The target is a DUF3800 domain-containing protein from Jiangellaceae.

Target sequence: MTWTAYVDECEAVYRGHTYSLAASLIDTTAAEEIADALRAITVPRSRKLHWYDEHKTERRTLLARTVAELAGVEHLVVVLAAAPSGTRPERRRRQCLTRLLPELCDLGVTQVIAEAREAKQNARDVQLLLGLRNQKIISGPFRLDHVPGPSTPLLAVADIAVGAVMSAYAGDPTYRDILDGKITELVI

Starting binder: SPLSAVQAALYFEFLDGLFEIDDDVDEEAERRRRRGAGTEGAGEERRPGIDRLMRKYSHRMLPEMLPTLRNLIRNMLEEAAELDDARRRQ

The predicted pose of the binder on its target:
């Protein structure tokens, strides 16, 4: 059995300048069902779900419960890095990816989908994966692809996961607790 | 093996260093553009940092890793040259 992981990031400047990456492990045969469920809870004036834009408790609860109840969302892995002031976000991303990608490979993921950024940034993600292969940390079928965020609603699952975890770090565990049955946190 | 883990750590330290050099140069070039000053060749600006990085790491890595490090450097310098060419064509 093989899985696709959808990856999203969050950087919180307060509370220790925490950087995080979340991956949602998704059964690709359920991808359209998941996309439909996310569209059904997207507010009319928005073209996508984004945790940071949702300010009401009932909305965030609905987002977290939707993800918790979706059978096609197998698992959520959130990597967190506390980074000293002055460390570039790109370096923090590499640290998190170095921990995350081998974990996903070990869980049976064969494809990782990340939101595309600038071409140089995307290429650096690929170079990191090539380094993990060169060092024999990752082997077998495992690829990283970058896709446009607006065309990829499944990225919202990872966005919700990282939002819930970051909210817990800020003192409100409500949403993380809803996801407790699916979530693994890795602190680096 | 413990030696494999050490080599992997050195590889990723090198990769981080290479990207930090690239970012340092890009940030300085952006500051120059804001002041209205001209820019020089992007590859030449990176070479001193690359040379320091190679001196720091190359003797600590297995010889079979050296082609990989050289490829990383080449890719970065080719990318920088392509960006310089694009700016000159504007």
């Amino acid at each position: 059995m093989t899985w696709t992981a959808y990856v999203d990031e969050c950087e919180a400047v307060y509370r220790g300048h925490t950087y995080s990456l979340a991956a949602s492990l998704i059964d690709t045969t359920a991808a359209e069902e998941i996309a439909d469920a996310l569209r059904a809870i997207t507010v009319p004036r928005s073209r996508k779900l984004h945790w940071y834009d949702e300010h009401k408790t009932e909305r965030r609860t609905l987002l977290a419960r939707t993800v918790a109840e979706l059978a096609g969302v197998e698992h959520l892995v959130v990597v967190l890095a506390a980074a000293p002031s002055g460390t570039r976000p790109e370096r923090r991303r590499r640290q998190c990816l170095t921990r995350l990608l081998p974990e996903l490979c070990d869980l049976g993921v064969t494809q990782v989908i990340a939101e595309a950024r600038e071409a140089k940034q995307n290429a650096r993600d690929v170079q990191l994966l090539l380094g993990l292969r060169n060092q024999k940390i990752i082997s077998g079928p495992f690829r990283l692809d970058h896709v446009p965020g607006p065309s990829t609603p499944l990225l919202a699952v990872a966005d919700i996961a990282v939002g819930a975890v970051m909210s817990a770090y800020a003192g409100d565990p409500t949403y993380r607790d809803i996801l407790d049955g699916k979530i693994t946190e890795l602190v680096i | 093996s413990p030696l494999s883990a050490v080599q992997a750590a050195l590889y990723f330290e090198f990769l981080d260093g290479l990207f930090e050099i690239d970012d340092d140069v890009d940030e300085e070039a952006e500051r120059r553009r804001r002041r209205g000053a001209g820019t020089e060749g992007a590859g030449e600006e990176r070479r001193p940092g690359i040379d320091r990085l190679m001196r720091k790491y190359s003797h600590r890595m297995l010889p079979e890793m050296l082609p990989t490090l050289r490829n990383l450097i080449r890719n970065m310098l080719e990318e920088a040259a392509e960006l310089d060419d694009a700016r000159r064509r504007q």

None of these binders has been made or assayed, so every structure and binding effect is computed rather than measured.

When F19Y is put into the starting binder, predicted affinity for the target rises. In binder helix 1, F19 lies against target R94, R124 and Q127, and Y19 keeps the arginines while losing Q127. The added hydroxyl may suit these polar surroundings, although the contacts do not explain the gain. This variant becomes the parent, the best design so far and the basis for further swaps.

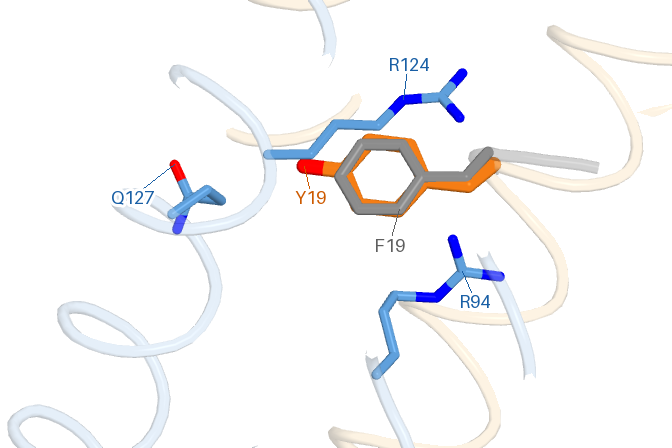
F19Y beside target R94, R124 and Q127, with the old side chain in gray, the new one in orange and target residues in blue. In every panel, a dashed line is a polar contact in that particular model; the discussion ignores those that don't recur across predictions.

With M65N, predicted binding stays about level. M65, in binder helix 3, only grazes target N134 and Q135, and the shorter asparagine makes no lasting contact here. Giving up so marginal a contact appears to cost little. The parent is unchanged.

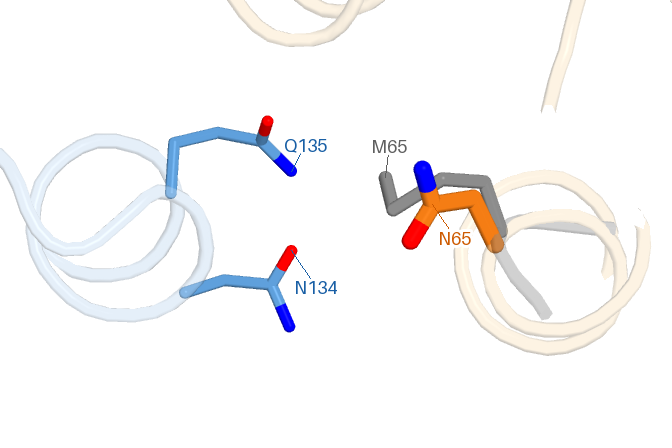
M65N with target N134 and Q135.

Carrying Y19R/M65Y/L72V, the binder is predicted to bind far more loosely. The variant cannot be placed reliably on the target, so its contacts are unknown. In the parent, Y19 rests on target R94 and R124, and L72 in helix 3 rests on target Q127. Arginine at 19 could repel those arginines, while valine shortens the reach from 72 and tyrosine adds bulk at 65. The effects cannot be separated, and none of the swaps is kept.

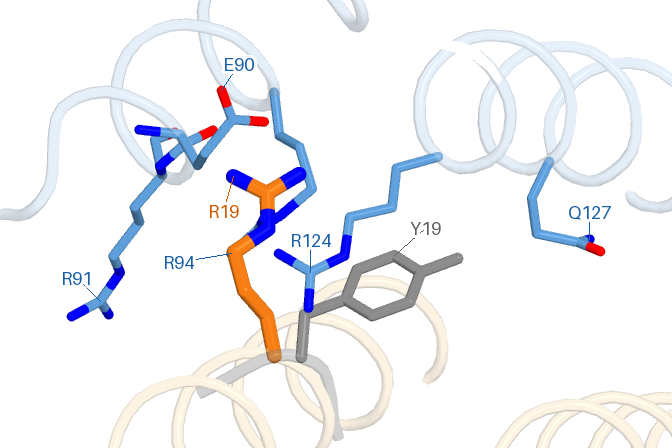
Y19R, laid onto the parent's pose, with target E90, R91, R94, R124 and Q127.

When L15M/M61L/M65N is introduced, predicted affinity rises. Binder M15 lies against target L128 as leucine did, and loop residue 61 has no stable target contact in either form. Binder N65 now hydrogen-bonds to target Q135. That bond may help, but M65N alone neither formed it nor improved the design, so it seems to depend on the accompanying swaps. All three are carried into the new parent.

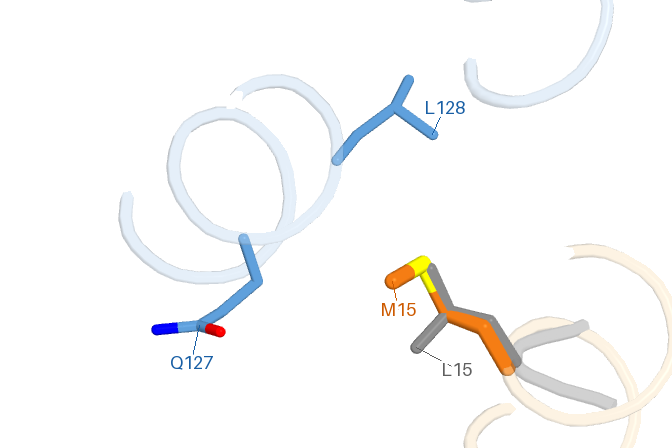
L15M next to target Q127 and L128.

With Y19S/D26A/E79D, predicted binding goes down sharply, and no dependable complex emerges. Serine removes the ring that covers target R94 and R124. Alanine removes the carboxylate through which binder D26 forms a salt bridge with target K120, and aspartate shortens residue 79 of helix 3, which touches the same lysine. Lost packing and lost charge pairing could both contribute. The parent is retained.

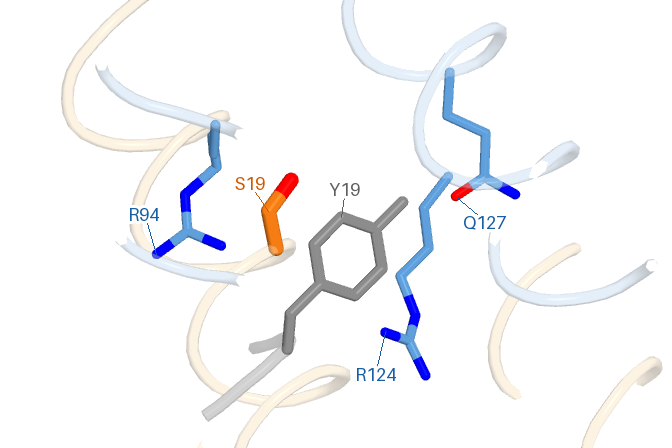
Y19S with target R94, R124 and Q127.

The S1N/F12R/M15W variant is expected to bind much more loosely and is discarded. Its position on the target is unresolved. In the parent, S1 makes no lasting contact, F12 sits among target L128, G131, L132 and Q135, and M15 adjoins target L128. A charged arginine is probably ill suited to this largely nonpolar patch, and tryptophan may crowd it, but neither effect is isolated.

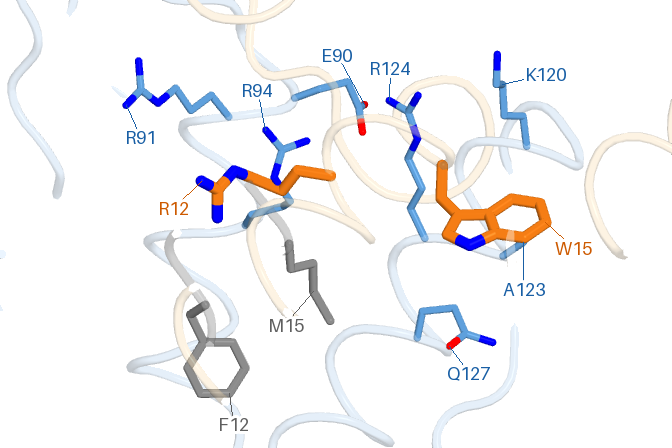
F12R and M15W, superposed on the parent's pose, with target residues including R91, R94, R124 and Q127.

When F12N/D16N/D22Y goes into the binder, predicted affinity falls steeply, leaving no reliable binding mode. A small amide replaces the ring on the target's L128 and L132 patch. The other swaps neutralize binder D16, which pairs with target R91 and R94, and binder D22, which pairs with target K120 and R124. Helix 1 presumably loses both nonpolar burial and electrostatic attraction. The parent stands.

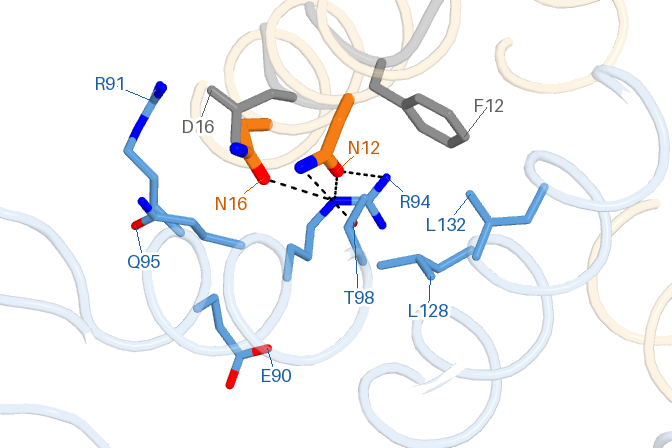
F12N and D16N with target residues including R91, R94, L128 and L132.

With E79F alone, computed binding drops a long way. Binder E79 lies against target K120 in the parent, and phenylalanine removes a negative charge near that lysine while adding a rigid ring. The variant has no trustworthy placement, so there are no new contacts to explain why the loss is so large in this background. The swap is not adopted here.

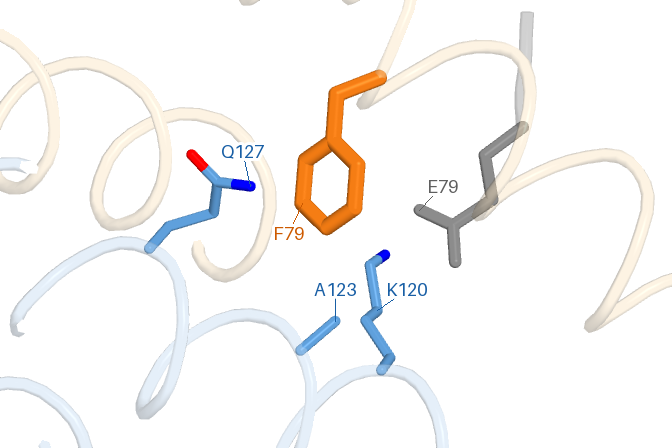
E79F, laid onto the parent's pose, with target K120, A123 and Q127.

With M15L/Y19F/N65M, the binder is predicted to hold the target more loosely. These swaps restore the starting sequence except for L61. Binder L15 still meets target L128 and F19 regains target Q127, but M65 merely brushes target Q135 where asparagine made a hydrogen bond. Binder L72 also loses its contact with Q127. L61 alone therefore seems insufficient to account for the earlier gains, and the parent keeps M15, Y19 and N65.

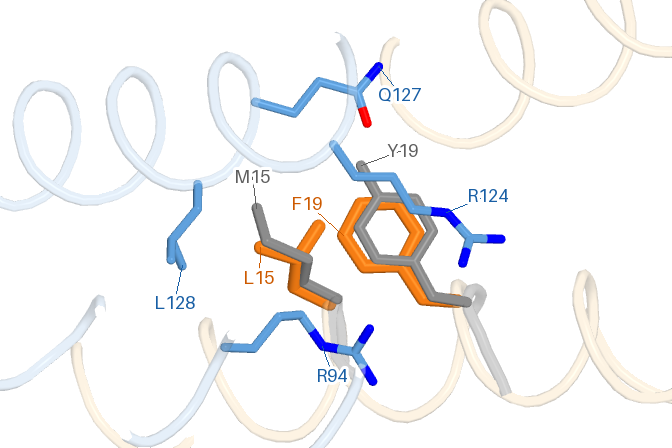
Y19F and M15L with target R94, R124, Q127 and L128.

When A8L/D23Y/T68Q is introduced, predicted affinity falls markedly. In binder helix 1, L8 keeps alanine's contact with target Q135 and reaches I137, while Y23 lies against target R88 and E90 but lacks aspartate's salt bridge to R124. In helix 3, Q68 touches target N134 without threonine's hydrogen bond. Elsewhere, binder Y19 gains a hydrogen bond to target Q127, and binder E79 a salt bridge to target R124. The lost polar interactions may matter more than all these additions. The variant is dropped.

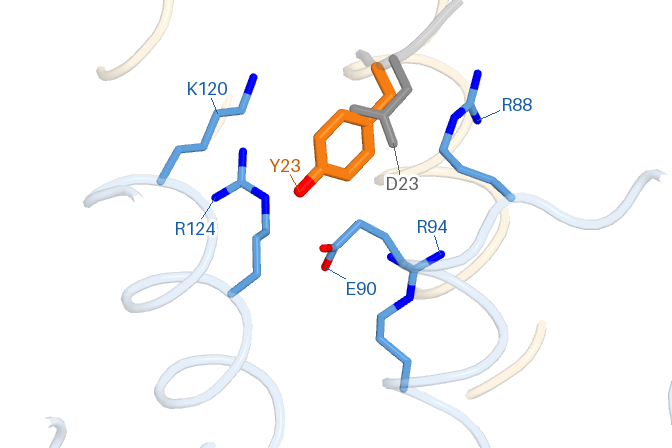
D23Y among target R88, E90, R94, K120 and R124.

With D23W/N65L/T68L, predicted binding goes far down, and the complex is poorly defined. In the parent, D23 forms a salt bridge with target R124, while N65 and T68 hydrogen-bond to target Q135 and N134, respectively. The hydrophobic replacements cannot reproduce these side-chain interactions, which suggests that at least some of these sites favor polar partners. None is carried forward.

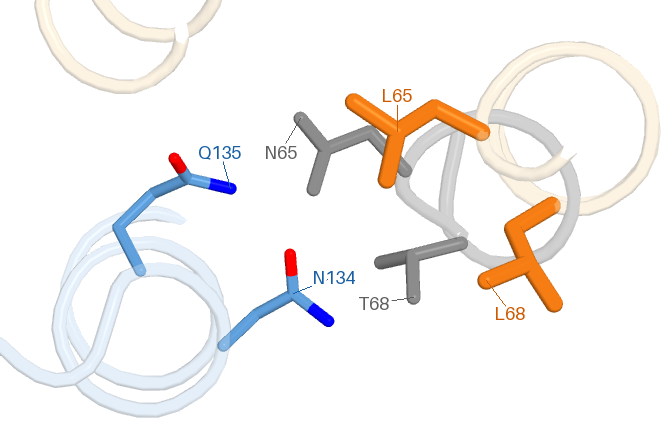
T68L and N65L, superposed on the parent's pose, with target N134 and Q135.

The Y11N/Y19Q/L72S variant is modelled as binding far more loosely, with no convincing position on the target. Binder Y11 normally covers target G131, N134 and Q135, Y19 covers target R94 and R124, and L72 meets target Q127. Each swap substitutes a smaller polar side chain, probably reducing the packing surface of helices 1 and 3 together. The parent is kept.

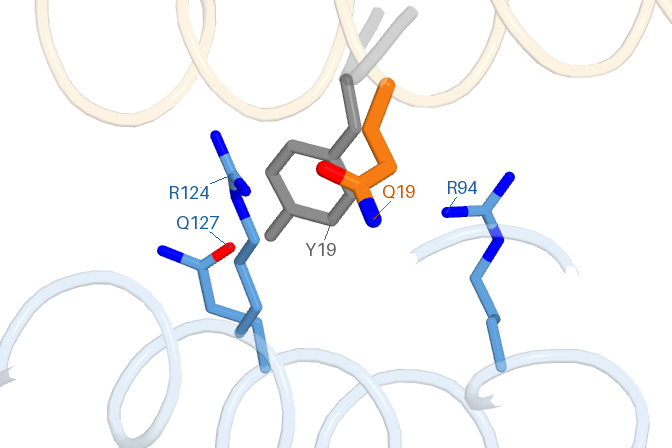
Y19Q beside target R94, R124 and Q127.

When A8R/D26V/E27R is put into the binder, predicted affinity falls heavily. No reliable complex is obtained, but the parent's contacts suggest a charge mismatch. Valine removes the salt bridge to target K120, and arginine at 27 turns an acidic partner of target R88 into a like charge. Arginine at 8 also brings considerable bulk beside target Q135. The swaps are set aside.

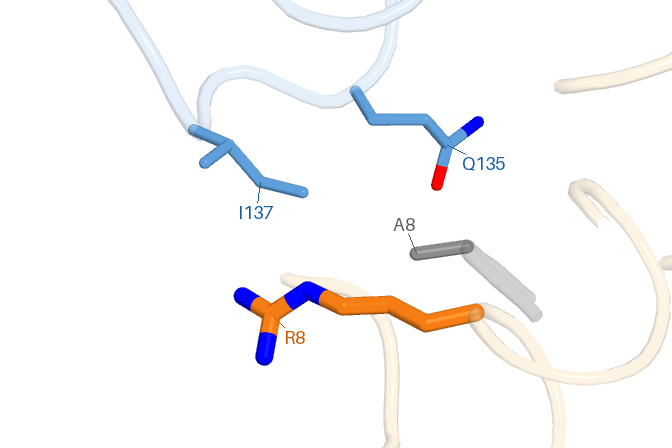
A8R with target Q135 and I137.

With P48A/T68N/E79F, predicted binding goes up. Binder N68 trades threonine's hydrogen bond to target N134 for one to the backbone of L130, while still touching N134. Binder F79 spreads across target A119, K120 and A123, where glutamate met only K120. Residue 48 has no stable target contact before or after, although alanine generally suits a helix better than proline and may alter binder helix 2. Elsewhere, the backbone of binder A8 gains a hydrogen bond to target Q135, and binder R46 no longer sits close to the like charge of target K120. Since E79F alone was strongly unfavorable, the ring appears to need P48A, T68N or both. This variant becomes the parent.

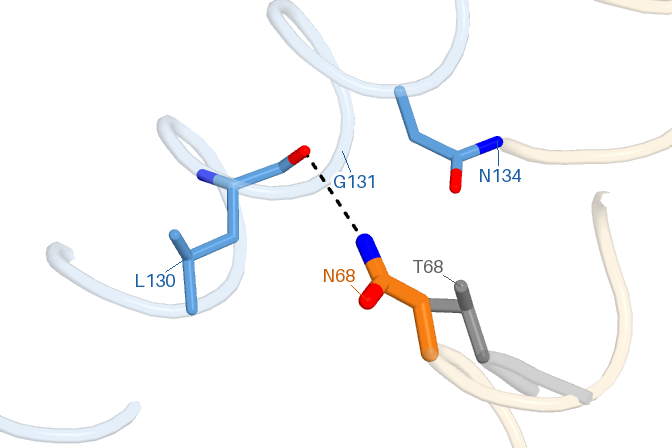
T68N with target L130, G131 and N134.

Carrying F79W, the binder is predicted to bind much like the parent. The larger ring covers the same target residues, A119, K120 and A123. Binder N75 and L83 gain contacts with target Q127 and K120, respectively. Against this, binder A8 loses its backbone hydrogen bond, D16 its packing against target R91, and E20 its salt bridge to target R94. These changes may roughly cancel, and F79 is retained.

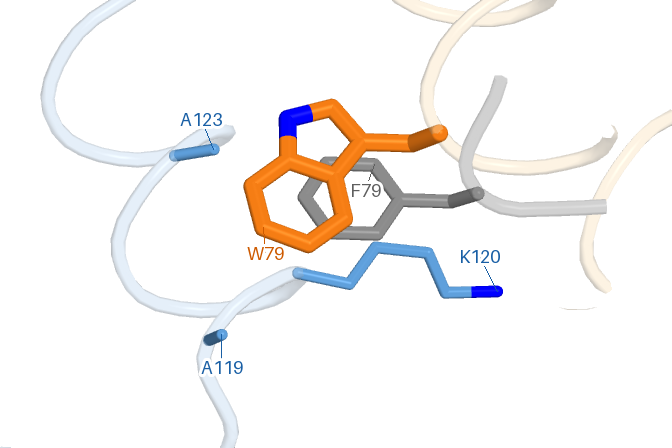
F79W against target A119, K120 and A123.

When M15Q is introduced, predicted affinity falls sharply, and the binding mode becomes uncertain. Both methionine and leucine at this binder position lie against target L128. Glutamine is close to methionine in size but ends in a polar amide, so this single swap points to a need for a nonpolar side chain. The parent keeps M15.

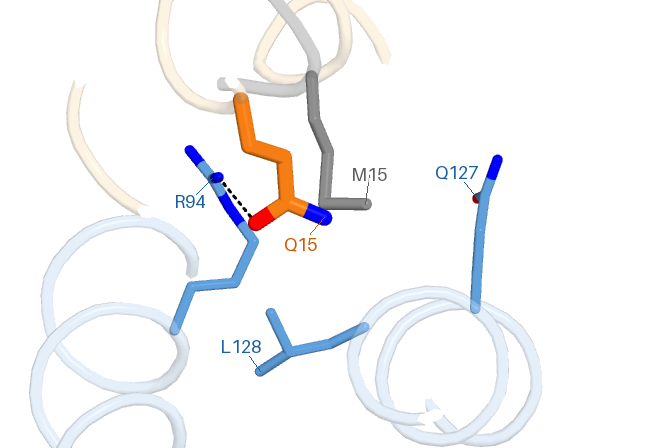
M15Q with target R94, Q127 and L128.

With D23Q/N65T/L72Y, computed binding goes down greatly. Binder Q23 still touches target R88 and R124 but cannot form the salt bridge, and T65 only skims target Q135 in place of a hydrogen bond. Binder Y72 keeps leucine's contact with target Q127. Elsewhere, binder M15 loses target L128, N68 loses its bond to the target backbone, and R46 again approaches target K120. These scattered changes suggest a shift in how the helices are seated, which cannot be assigned to one swap. The variant is not kept.

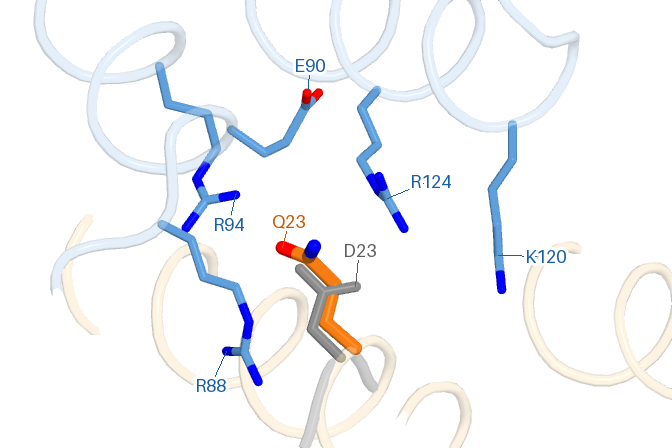
D23Q among target R88, E90, R94, K120 and R124.

The best design overall is the parent established by P48A/T68N/E79F, which differs from the start by L15M/F19Y/P48A/M61L/M65N/T68N/E79F. It is predicted to bind far better than the starting binder, and its interface is modelled with confidence.

Final binder: SPLSAVQAALYFEFMDGLYEIDDDVDEEAERRRRRGAGTEGAGEERRAGIDRLMRKYSHRLLPENLPNLRNLIRNMLEFAAELDDARRRQ

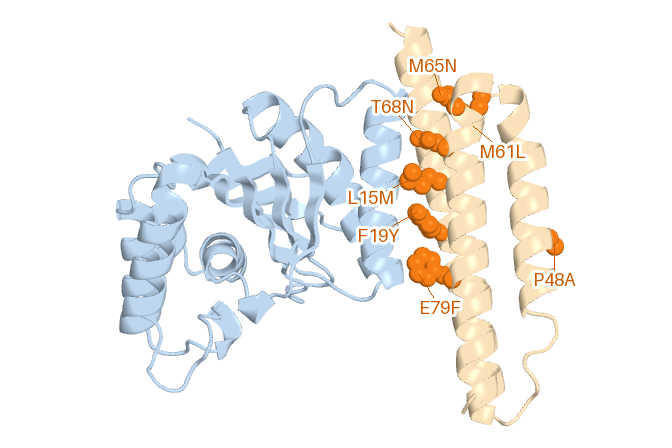
The whole final complex, with the target in pale blue, the binder in pale orange and side chains that differ from the start as orange spheres.

The predictions favor a binder whose helix 1 is nonpolar toward one end and acidic toward the other. Binder A8, Y11, F12 and M15 cover the target surface formed by L128, G131, L132 and Q135, with the clearest evidence for a hydrophobic requirement at position 15. Binder D16, E20, D22, D23, D24, D26 and E27 pair with the target's basic cluster of R88, R91, R94, K120 and R124. Among these acids, position 19 favors an aromatic ring against target R94 and R124, with tyrosine preferred to phenylalanine.

On binder helix 3, the favored combination has asparagines at 65 and 68, hydrogen-bonded to target Q135 and the L130 backbone, and leucine at 72 against target Q127. Phenylalanine or tryptophan at 79 covers target A119, K120 and A123. These preferences depend on context: N65 is part of a gain only alongside M15 and L61, and a ring at 79 fares well only alongside A48 and N68.

The predictions disfavor neutralizing or reversing the acids of helix 1, putting polar or charged residues at 12 or 15, removing the rings at 11 or 19, and giving up the hydrogen bonds at 65 and 68. Most of this evidence comes from combined swaps, so it supports the overall pattern more firmly than any single position. Extra contacts from larger side chains are not in themselves a sign of better predicted binding.